# An antibody Fv on a DUF5666 domain: side chains at the interface

## The tryptophan at the centre of the site

The most distinctive feature of this site is a tryptophan, the only one in the target sequence, displayed on a strand among smaller and more polar neighbours. The target is the DUF5666 domain-containing protein from Flavilitoribacter nigricans; the sequence shown may be one domain of it.

Target sequence: MSMTRLLAALGLFMLTLNACSAPEKAPDHFIKGTVEGIQNGKDGYTAKIKTEDNETYFVTVSTANLSDPTQYKAVEIGSVIEVQGDEWTMGEDKQITVRQMK

Starting antibody Fv, heavy then light variable domain: VH: QVQLLESGAVLARPGTSVKISCKASGFTDNIDFTHWVKQRPGQGLEWIGGNDQAFDRKMYDPKFQGRVTITADTSTSTVFMELSSLRSEDTAVYYCARGLDPNFHYWGQGTLVTVSS VL: DIQMTQSPSSLSASVGDRVTITCKASQDVGRVLSWYQQKPEKAPKSLIYYTDNLADGVPSRFSGSGSGTDYTLTISSLQPEDFATYYCLQQKKTPFTFGGGTKVEIK

Predicted structure:
């Protein structure tokens, strides 16, 4: 009786300690889509992408905005890209200022 | 680096139109967003509208009731704002601003529009 | 439309004081909030974007914080050149909206 309850209490205590050991970060919300249009600038580009769920996003990629500039890669129409960043809207158009890309 | 130069001050009569220019120099990028901001004398800042030249998208604050038109000429790196049916409350300084991300990184010097009755 | 309530509307402070300016949004703006400084007869200048990123050339005494509907600009040690009006701006969704401004006067 005492050993079984002690092990159960330690197990629950260890689980609660693991859950509280550090603040849990929200998972990065990556959006994956196929490039349908591109406008290139000097330090980046904006791409119009379509997701599998038929959602349209306009994503702006710039080395200045990437958390890790070495993630920068050029794309062409038909490329599949996967991005995460600051989501905002322009009217009904969904915008992403890209901070990470795969 | 990038400089935004706006056109000169305007004195206009009620019911007329004004067209203000904002020319970028030093660095031209067609993926920036251009915005227009109004400031009445002694008052705060008010967003009028913006444009994305990359995909020819324009948005306006409904408060201007369709009196504002934003256009761009990429060959001269110039964005325009036309304000029609001018009223006395349109007397203000009009700023252009630009940036890639949600931020107005660069600002023009402002254009004073005075609407005299 | 998202309303931005900025407070205080004005304040007077001494050089070296800690100054705090707040903006409250009528709905969640997802940290897509920036701060601008405007001196008399001048265009606004970018201070902070996306809640807590300092714009280029902005002194480290300026900082931003917040989430959801509540955002703060802090000046840790006020300097004479910080006399200005400060505005917040939400860019989460159009129409983009400024706070009403906070005029900071140096005593």
């Amino acid at each position: 009786m005492s050993m079984t309850r002690l092990l159960a209490a330690l197990g629950l205590f260890m689980l609660t300690l693991n859950a509280c050991s550090a603040p849990e970060k929200a998972p990065d919300h990556f959006i994956k889509g196929t490039v349908e249009g591109i406008q290139n600038g000097k330090d980046g580009y904006t791409a119009k992408i379509k997701t599998e769920d038929n959602e349209t996003y306009f994503v702006t990629v710039s080395t200045a905005n990437l958390s890790d500039p070495t993630q920068y890669k050029a794309v062409e129409i038909g490329s599949v890209i996967e991005v995460q960043g600051d989501e905002w809207t322009m009217g009904e158009d969904k915008q992403i200022t890209v901070r990470q890309m795969k | 680096q990038v400089q935004l130069l706006e056109s000169g001050a305007v004195l206009a009569r009620p019911g007329t139109s004004v067209k203000i220019s904002c020319k970028a120099s030093g660095f031209t990028d067609n993926i920036d967003f251009t915005h227009w901001v109004k400031q009445r004398p002694g008052q705060g800042l008010e967003w009028i509208g913006g444009n994305d030249q990359a995909f020819d998208r324009k948005m306006y604050d409904p408060k201007f009731q369709g009196r504002v038109t934003i256009t761009a000429d990429t060959s001269t790196s110039t964005v325009f704002m036309e304000l029609s049916s001018l009223r006395s409350e349109d007397t203000a300084v009009y700023y252009c601003a630009r940036g890639l991300d949600p931020n107005f990184h660069y600002w023009g010097q402002g254009t004073l529009v005075t609407v005299s009755s | 439309d998202i309303q931005m309530t900025q407070s205080p509307s004005s304040l007077s402070a001494s050089v070296g004081d800690r100054v705090t300016i707040t903006c409250k949004a009528s709905q969640d703006v997802g940290r897509v909030l920036s701060w601008y400084q405007q001196k008399p007869e001048k265009a606004p200048k970018s201070l902070i974007y996306y809640t807590d990123n300092l714009a280029d050339g902005v002194p480290s005494r300026f900082s931003g914080s917040g989430s959801g509907t509540d955002y703060t600009l802090t000046i840790s040690s006020l300097q004479p050149e910080d006399f200005a009006t400060y505005y917040c701006l939400q860019q989460k969704k159009t129409p983009f909206t400024f706070g009403g401004g906070t005029k900071v006067e140096i005593k």

Residues are numbered sequentially along each chain, not by an antibody scheme. H: and L: mark the antibody's heavy and light chains; residues without a prefix belong to the target. All structures and binding effects here were computed, not measured, and may be mistaken.

The tryptophan is W88. In the starting model, H:F33, H:P102 and L:F96 packed against it. To one side, H:F55 covered a patch made by G37, I38, Q39, T46, A47, K48 and F58. H:F27, H:D29 and H:I31 lay over the loop from G41 to G44, and H:D101 reached T97 and R99. Each step below was compared with the best design so far.

## CDR-H2 and the patch around F58

The first step combined H:A54→R + H:F55→D, neighbours in CDR-H2. The paired substitution was predicted to reduce affinity for the target greatly, and the best design so far was kept. H:A54 had packed on Q39, and H:F55 on the whole F58 patch. Neither new side chain could be placed reliably in the model. A likely reason is that aspartate is too small and too polar to replace a phenylalanine on this largely nonpolar surface, though the arginine's share cannot be separated.

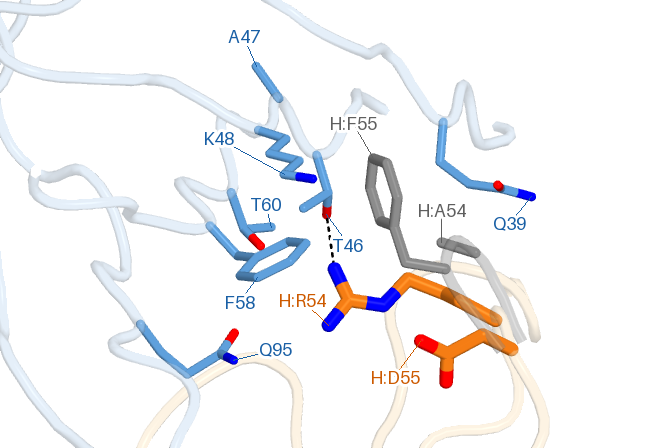
Close-up of H:F55→D and H:A54→R near Q39, T46, A47, K48, F58, T60 and Q95, with the old side chains gray, the new ones orange and the target's residues blue. Throughout, dashed lines are the polar contacts of just the one model drawn; the discussion ignores those that don't recur across predictions.

The next step joined H:N30→G in CDR-H1, H:F55→L in CDR-H2, H:L100→Y in CDR-H3 and L:K93→D in CDR-L3. For binding to the target, the combination was predicted to be very harmful, and it was set aside. The leucine at H:55 still packed on G37, I38, Q39, T46 and F58 but lost A47 and K48. H:G30 gave up a slight contact with N40 and G41, while H:Y100 and L:D93 made only light contacts, as their predecessors had. The modelled pose also moved, and H:F33 came away from W88 and H:I31 from G44 and Y45. With four changes and a shifted pose, no single cause can be named.

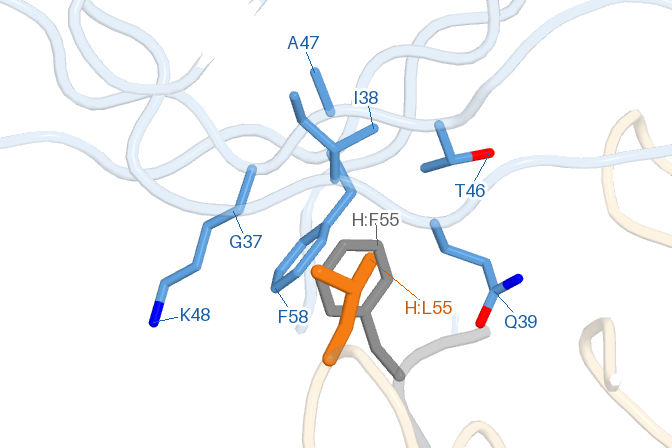
Close-up of H:F55→L, from the four-substitution step, near G37, I38, Q39, T46, A47, K48 and F58.

H:F55→L was then made alone. In a word, its predicted effect on binding was worse, and by a large margin; the phenylalanine stayed. The leucine packed only on Q39, T46 and F58, losing G37, I38, A47 and K48, while L:F96 gained a contact with M90. Leucine is nonpolar too, so the loss probably reflects the phenylalanine's larger, flat ring, which covered more of the patch.

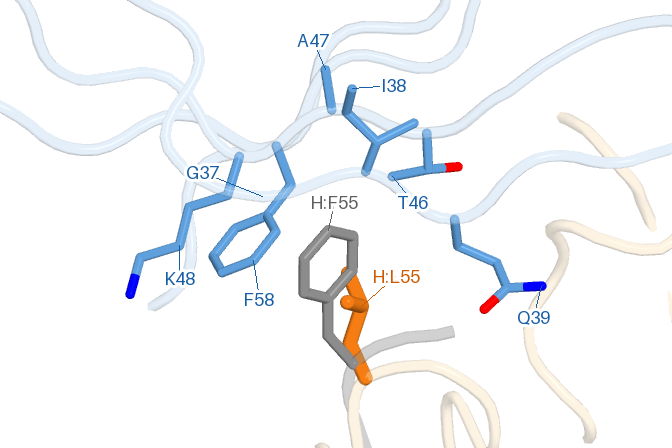
Close-up of H:F55→L as a single substitution, near G37, I38, Q39, T46, A47, K48 and F58.

## CDR-H1 over the G41–G44 loop and the W88 strand

This step brought together H:F27→D and H:D29→E in CDR-H1, H:R57→S in CDR-H2 and L:V32→G in CDR-L1. The binder was changed at four places, and what followed for predicted binding was no net effect, so the best design so far was not replaced. H:D27 exchanged packing on K42 for a salt bridge to it. H:E29 bonded to the backbone of K42 and D43, but its negative charge lay close to that of D43. H:S57 kept a hydrogen bond to D93 but lost the arginine's salt bridge there, its bond to Q95 and its packing on F58 and M90. L:G32 lost a slight contact with E87. Gains and losses may have cancelled, but the step cannot show which mattered.

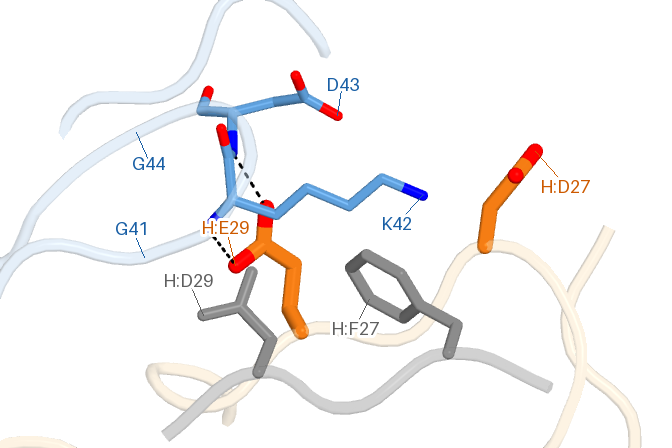
Close-up of H:D29→E and H:F27→D near K42, D43, G41 and G44.

Next came H:F33→W, also in CDR-H1. The substitution was predicted to reduce affinity for the target, and H:F33 was retained. The phenylalanine had packed on both W88 and M90; the tryptophan touched only M90, although L:F96 gained M90 as well. Both side chains are aromatic, so size is the likelier issue: the bulkier ring may not have fitted beside W88.

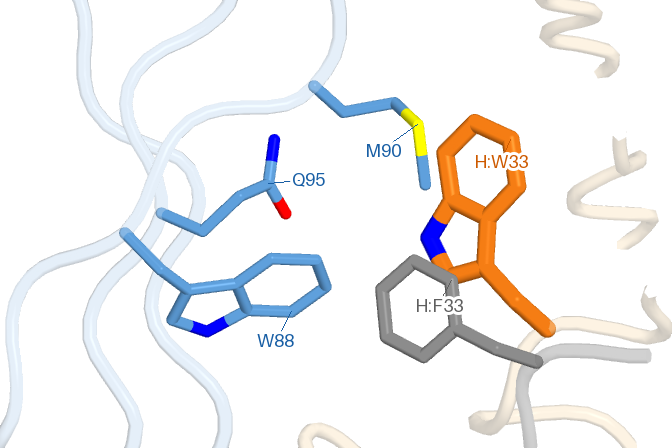
Close-up of H:F33→W near W88, M90 and Q95.

A subtler change followed at the tip of the same loop, H:I31→L. For binding to the target, it was predicted to be harmful, and the isoleucine stayed. H:L31 kept the packing on G44 and Y45 and added G41, while the salt bridge between H:D101 and R99 disappeared elsewhere. The local contacts do not explain the decline, since they grew rather than shrank.

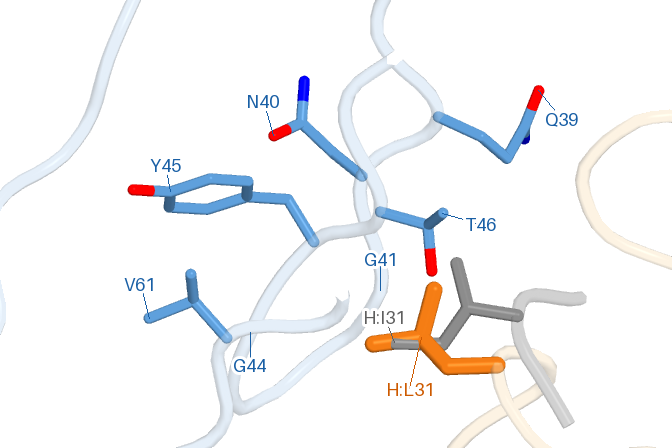
Close-up of H:I31→L near Q39, N40, G41, G44, Y45, T46 and V61.

## CDR-H3 beside T97 and R99

H:D101→A shortened a charged side chain in CDR-H3. In a word, the predicted effect was better, and the alanine was carried forward. The aspartate had packed on T97 and formed a salt bridge with R99. The alanine gave up that bridge, packed on W88, and its backbone formed a hydrogen bond to T97. One inference is that a small nonpolar side chain suits the edge of the tryptophan better than a charged one, even at the cost of a salt bridge.

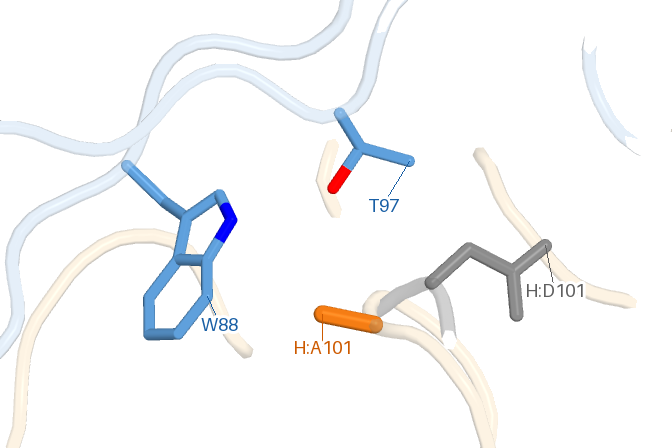
Close-up of H:D101→A near W88 and T97, with the old binder laid onto the new pose.

## CDR-H2 and CDR-L1 on either side of W88

Two substitutions to nonpolar residues came together: H:D52→V in CDR-H2 and L:V32→L in CDR-L1. The binder was changed in both chains, and what followed for predicted binding was enhancement, so the pair entered the best design so far. H:D52 had packed on M90, whereas H:V52 held no steady contact. L:L32 packed firmly on D86, which the valine had only grazed, and L:T94 gained M90. The salt bridge between H:R57 and D93 was lost. The longer leucine reaching D86 may have helped, but the two effects were not separated.

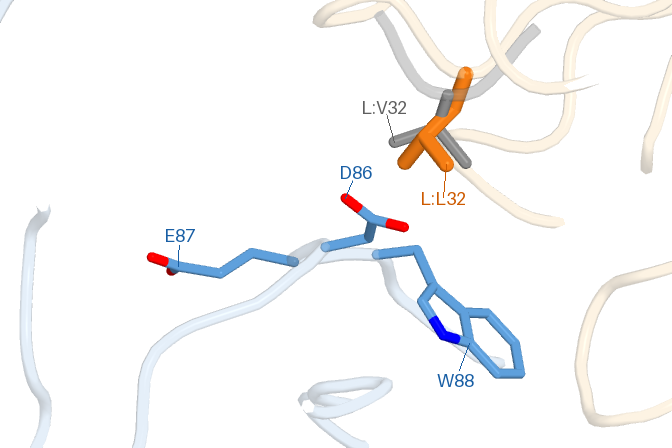
Close-up of L:V32→L near D86, E87 and W88.

The following step changed four contact residues at once: H:F33→R in CDR-H1, H:R57→G in CDR-H2, L:Y50→L in CDR-L2 and L:F96→R in CDR-L3. The combined substitution was predicted to reduce affinity for the target greatly, and none of it was kept. H:F33 had packed on W88 and M90, L:F96 on W88, L:Y50 on D86 and R99, and H:R57 on F58 and M90 with a hydrogen bond to Q95. None of the replacements could be placed reliably. Exchanging two aromatic rings beside W88 for charged arginines probably contributed, though the other two changes may have too.

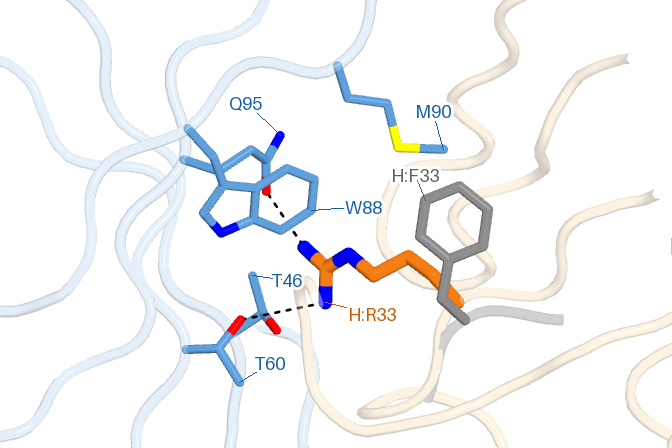
Close-up of H:F33→R near W88, M90, T46, T60 and Q95.

## CDR-H3 and CDR-L3 around W88

Four more positions changed together: H:F27→W and H:D29→Q in CDR-H1, H:P102→Y in CDR-H3 and L:T94→I in CDR-L3. For binding to the target, the set was predicted to be very harmful, and the best design so far was unchanged. H:P102 had packed on W88; H:Y102 instead packed on T60, N65 and T97 and bonded to N65. H:W27 lost K42, and H:Q29 kept only a light touch on N40 in place of its bonds to the backbone of K42 and D43. L:I94 kept M90 but lost its hydrogen bonds to T89 and G91. The pose shifted, and H:I31 left G44 and Y45. The larger tyrosine may have displaced the loop, but the step does not isolate it.

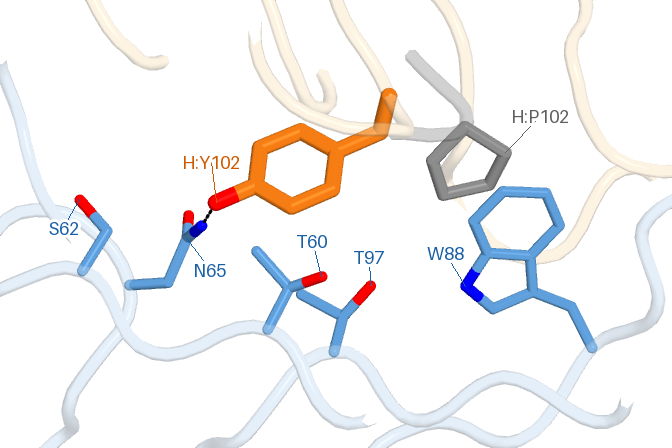
Close-up of H:P102→Y near T60, N65, T97, W88 and S62.

L:F96→A, in CDR-L3, was tested by itself. In a word, it was predicted to be worse, and by a large margin; L:F96 remained. The phenylalanine had packed on W88, and the alanine held no steady contact. The pose shifted as well: H:D29 lost G41 and K42, while H:R57 regained its salt bridge with D93. The simplest inference is that alanine was too small to fill the space beside the tryptophan.

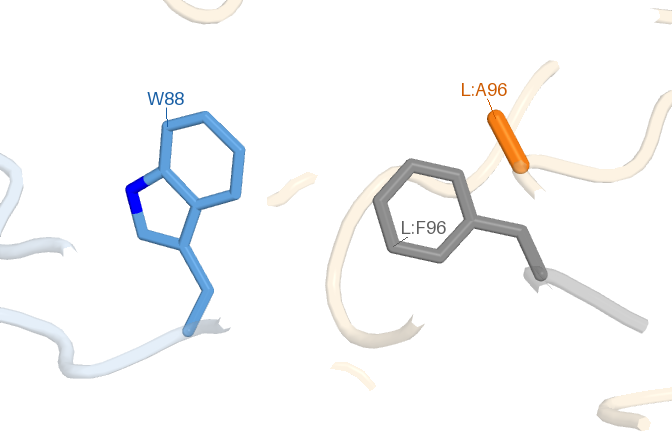
Close-up of L:F96→A near W88.

The next step combined H:G50→R in CDR-H2, H:L100→I in CDR-H3, L:L32→F in CDR-L1 and L:Y50→H in CDR-L2. The binder was changed at four positions, and what followed for predicted binding was impairment; the previous residues stood. H:R50 gained packing on M90, and L:F32 spread from D86 to E87, W88 and T97. Against this, H:I100 kept S62 but lost N65 and T97, and L:H50 left D86 and R99 for light contacts with N65 and T97. The pose also moved. More contact at some positions did not offset the rest, and the culprit remains unknown.

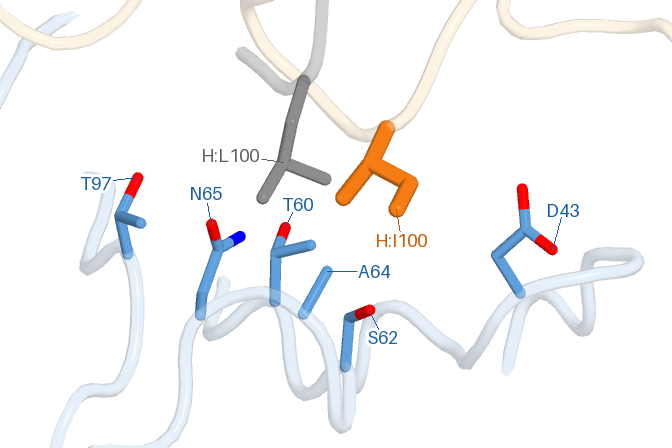
Close-up of H:L100→I near S62, N65, T97, T60, A64 and D43.

## CDR-H1 against the T46 and V61 strands

This step joined H:T28→I + H:I31→N in CDR-H1 with L:N53→D in CDR-L2 and L:Q91→H in CDR-L3. The combined substitution was predicted to enhance affinity for the target, and all four changes were carried forward. H:I31 had packed on G44, Y45 and T60. H:N31 gave up G44, kept the other two, and formed hydrogen bonds to T46 and to the backbone of T46 and V61. H:I28 made no steady contact, L:D53 came lightly near R99, and L:H91 touched W88 as lightly as the glutamine had. The backbone of H:F55 also gained a bond to Q39. Asparagine's polar side chain probably suits these exposed polar groups, but its share of the gain was not isolated.

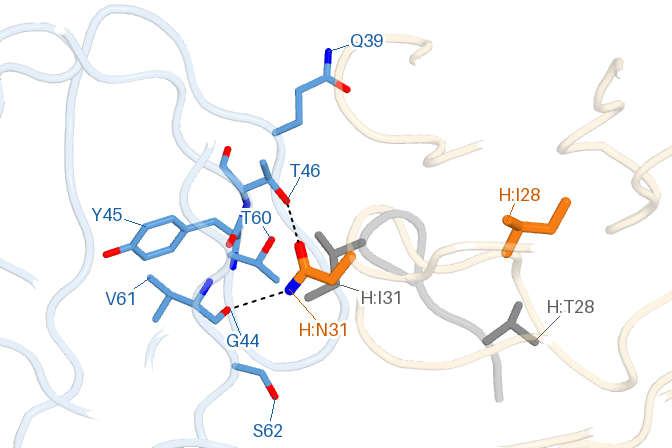
Close-up of H:I31→N and H:T28→I near Y45, T46, T60, V61, G44, Q39 and S62.

## The light chain at D86, W88 and R99

L:L32→N in CDR-L1 was paired with L:F96→L in CDR-L3. For binding to the target, the pair was predicted to be harmful, and both earlier residues were kept. L:L32 had packed on D86 and W88; L:N32 replaced this with a hydrogen bond to the backbone of E87. L:L96 lost the phenylalanine's steady packing on W88. Less nonpolar cover over the tryptophan is a plausible reason, with the two contributions unresolved.

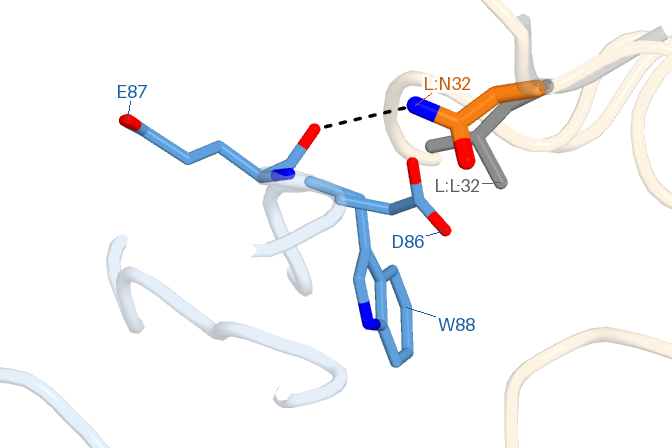
Close-up of L:L32→N near E87, D86 and W88.

L:D53→L, in CDR-L2, was a single change. In a word, its predicted effect was neutral, and the aspartate was left in place. Both side chains touched R99 only lightly. Removing the negative charge made little predicted difference, probably because the contact was marginal to begin with.

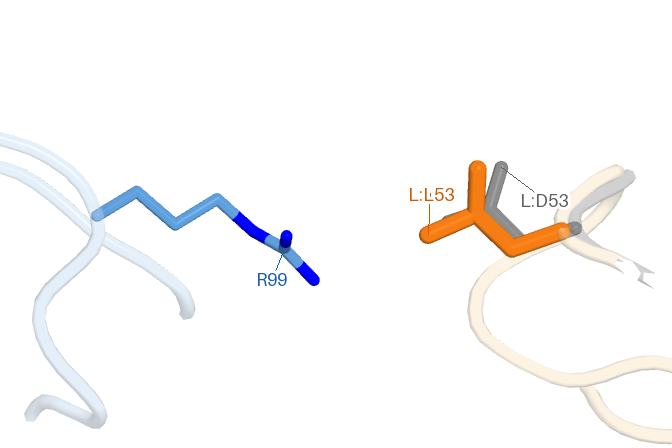
Close-up of L:D53→L near R99.

## CDR-H2 and CDR-L2 at opposite edges

H:F55→L returned, now with L:Y50→S in CDR-L2. The binder was changed at both edges of the site, and what followed for predicted binding was impairment, so the best design so far held. H:L55 packed only on T46, losing the rest of the F58 patch and its backbone bond to Q39. L:S50 replaced packing on D86 and R99 with hydrogen bonds to both. New salt bridges joined H:R57 to D93 and L:D53 to R99, but H:N31 lost Y45 and its bond to the backbone of T46. The lost aromatic cover probably outweighed the added polar links, though the pair cannot apportion the blame.

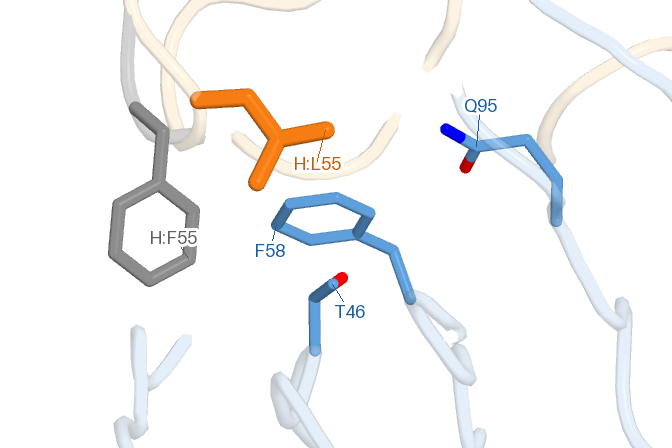
Close-up of H:F55→L near T46, F58 and Q95, with the old binder laid onto the new pose.

The last step was H:K58→T, in CDR-H2. The substitution was predicted to be neutral with respect to affinity for the target, and the lysine stayed. Both residues met M90 only lightly, so little was probably at stake there.

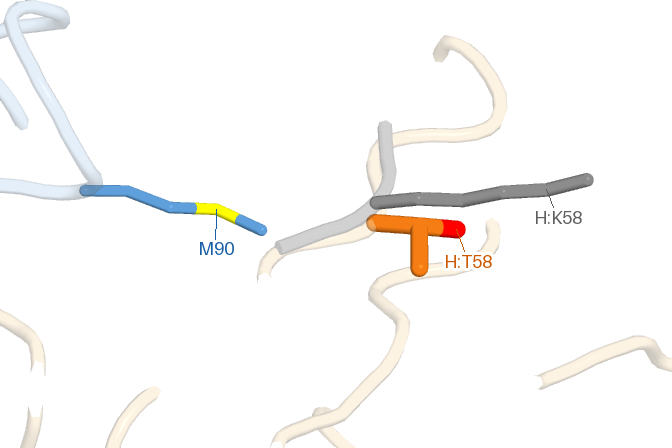
Close-up of H:K58→T near M90.

The overall best design was therefore the one carrying H:D101→A, H:D52→V, L:V32→L, H:T28→I, H:I31→N, L:N53→D and L:Q91→H. It was predicted to bind far better than the starting antibody.

Final design, heavy then light variable domain: VH: QVQLLESGAVLARPGTSVKISCKASGFIDNNDFTHWVKQRPGQGLEWIGGNVQAFDRKMYDPKFQGRVTITADTSTSTVFMELSSLRSEDTAVYYCARGLAPNFHYWGQGTLVTVSS VL: DIQMTQSPSSLSASVGDRVTITCKASQDVGRLLSWYQQKPEKAPKSLIYYTDDLADGVPSRFSGSGSGTDYTLTISSLQPEDFATYYCLQHKKTPFTFGGGTKVEIK

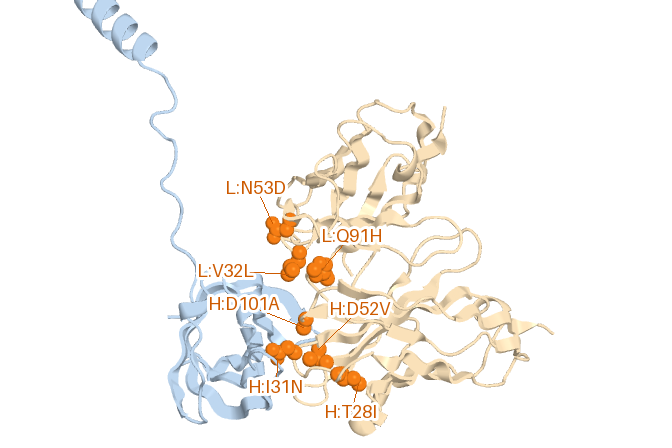
The whole final complex, with the target pale blue, the binder pale orange and the side chains that differ from the start shown as orange spheres.

## What this target wants from a binder

The predictions favor aromatic cover over two places. At the F58 patch, H:55 should be phenylalanine: leucine alone was much worse, and aspartate failed in a pair. Around W88, L:96 should also be phenylalanine, since alanine alone was much worse and leucine and arginine appeared only in losing combinations. H:33 favored phenylalanine over the larger tryptophan.

Beside W88 and T97, H:101 favored a small alanine over aspartate, despite the lost salt bridge. Facing T46 and V61, H:31 appears to suit a polar asparagine, although that change came with three others; leucine there was worse than isoleucine. Leucine at L:32 and tyrosine at L:50 are reasonable choices for D86 and its surroundings, but every test of them was combined with other changes.

H:58 and L:53 tolerated single changes and seem to carry little of the interface. The main things to avoid are shrinking the aromatic residues at H:55 and L:96, enlarging H:33, and assuming that a new salt bridge or hydrogen bond will repay lost packing.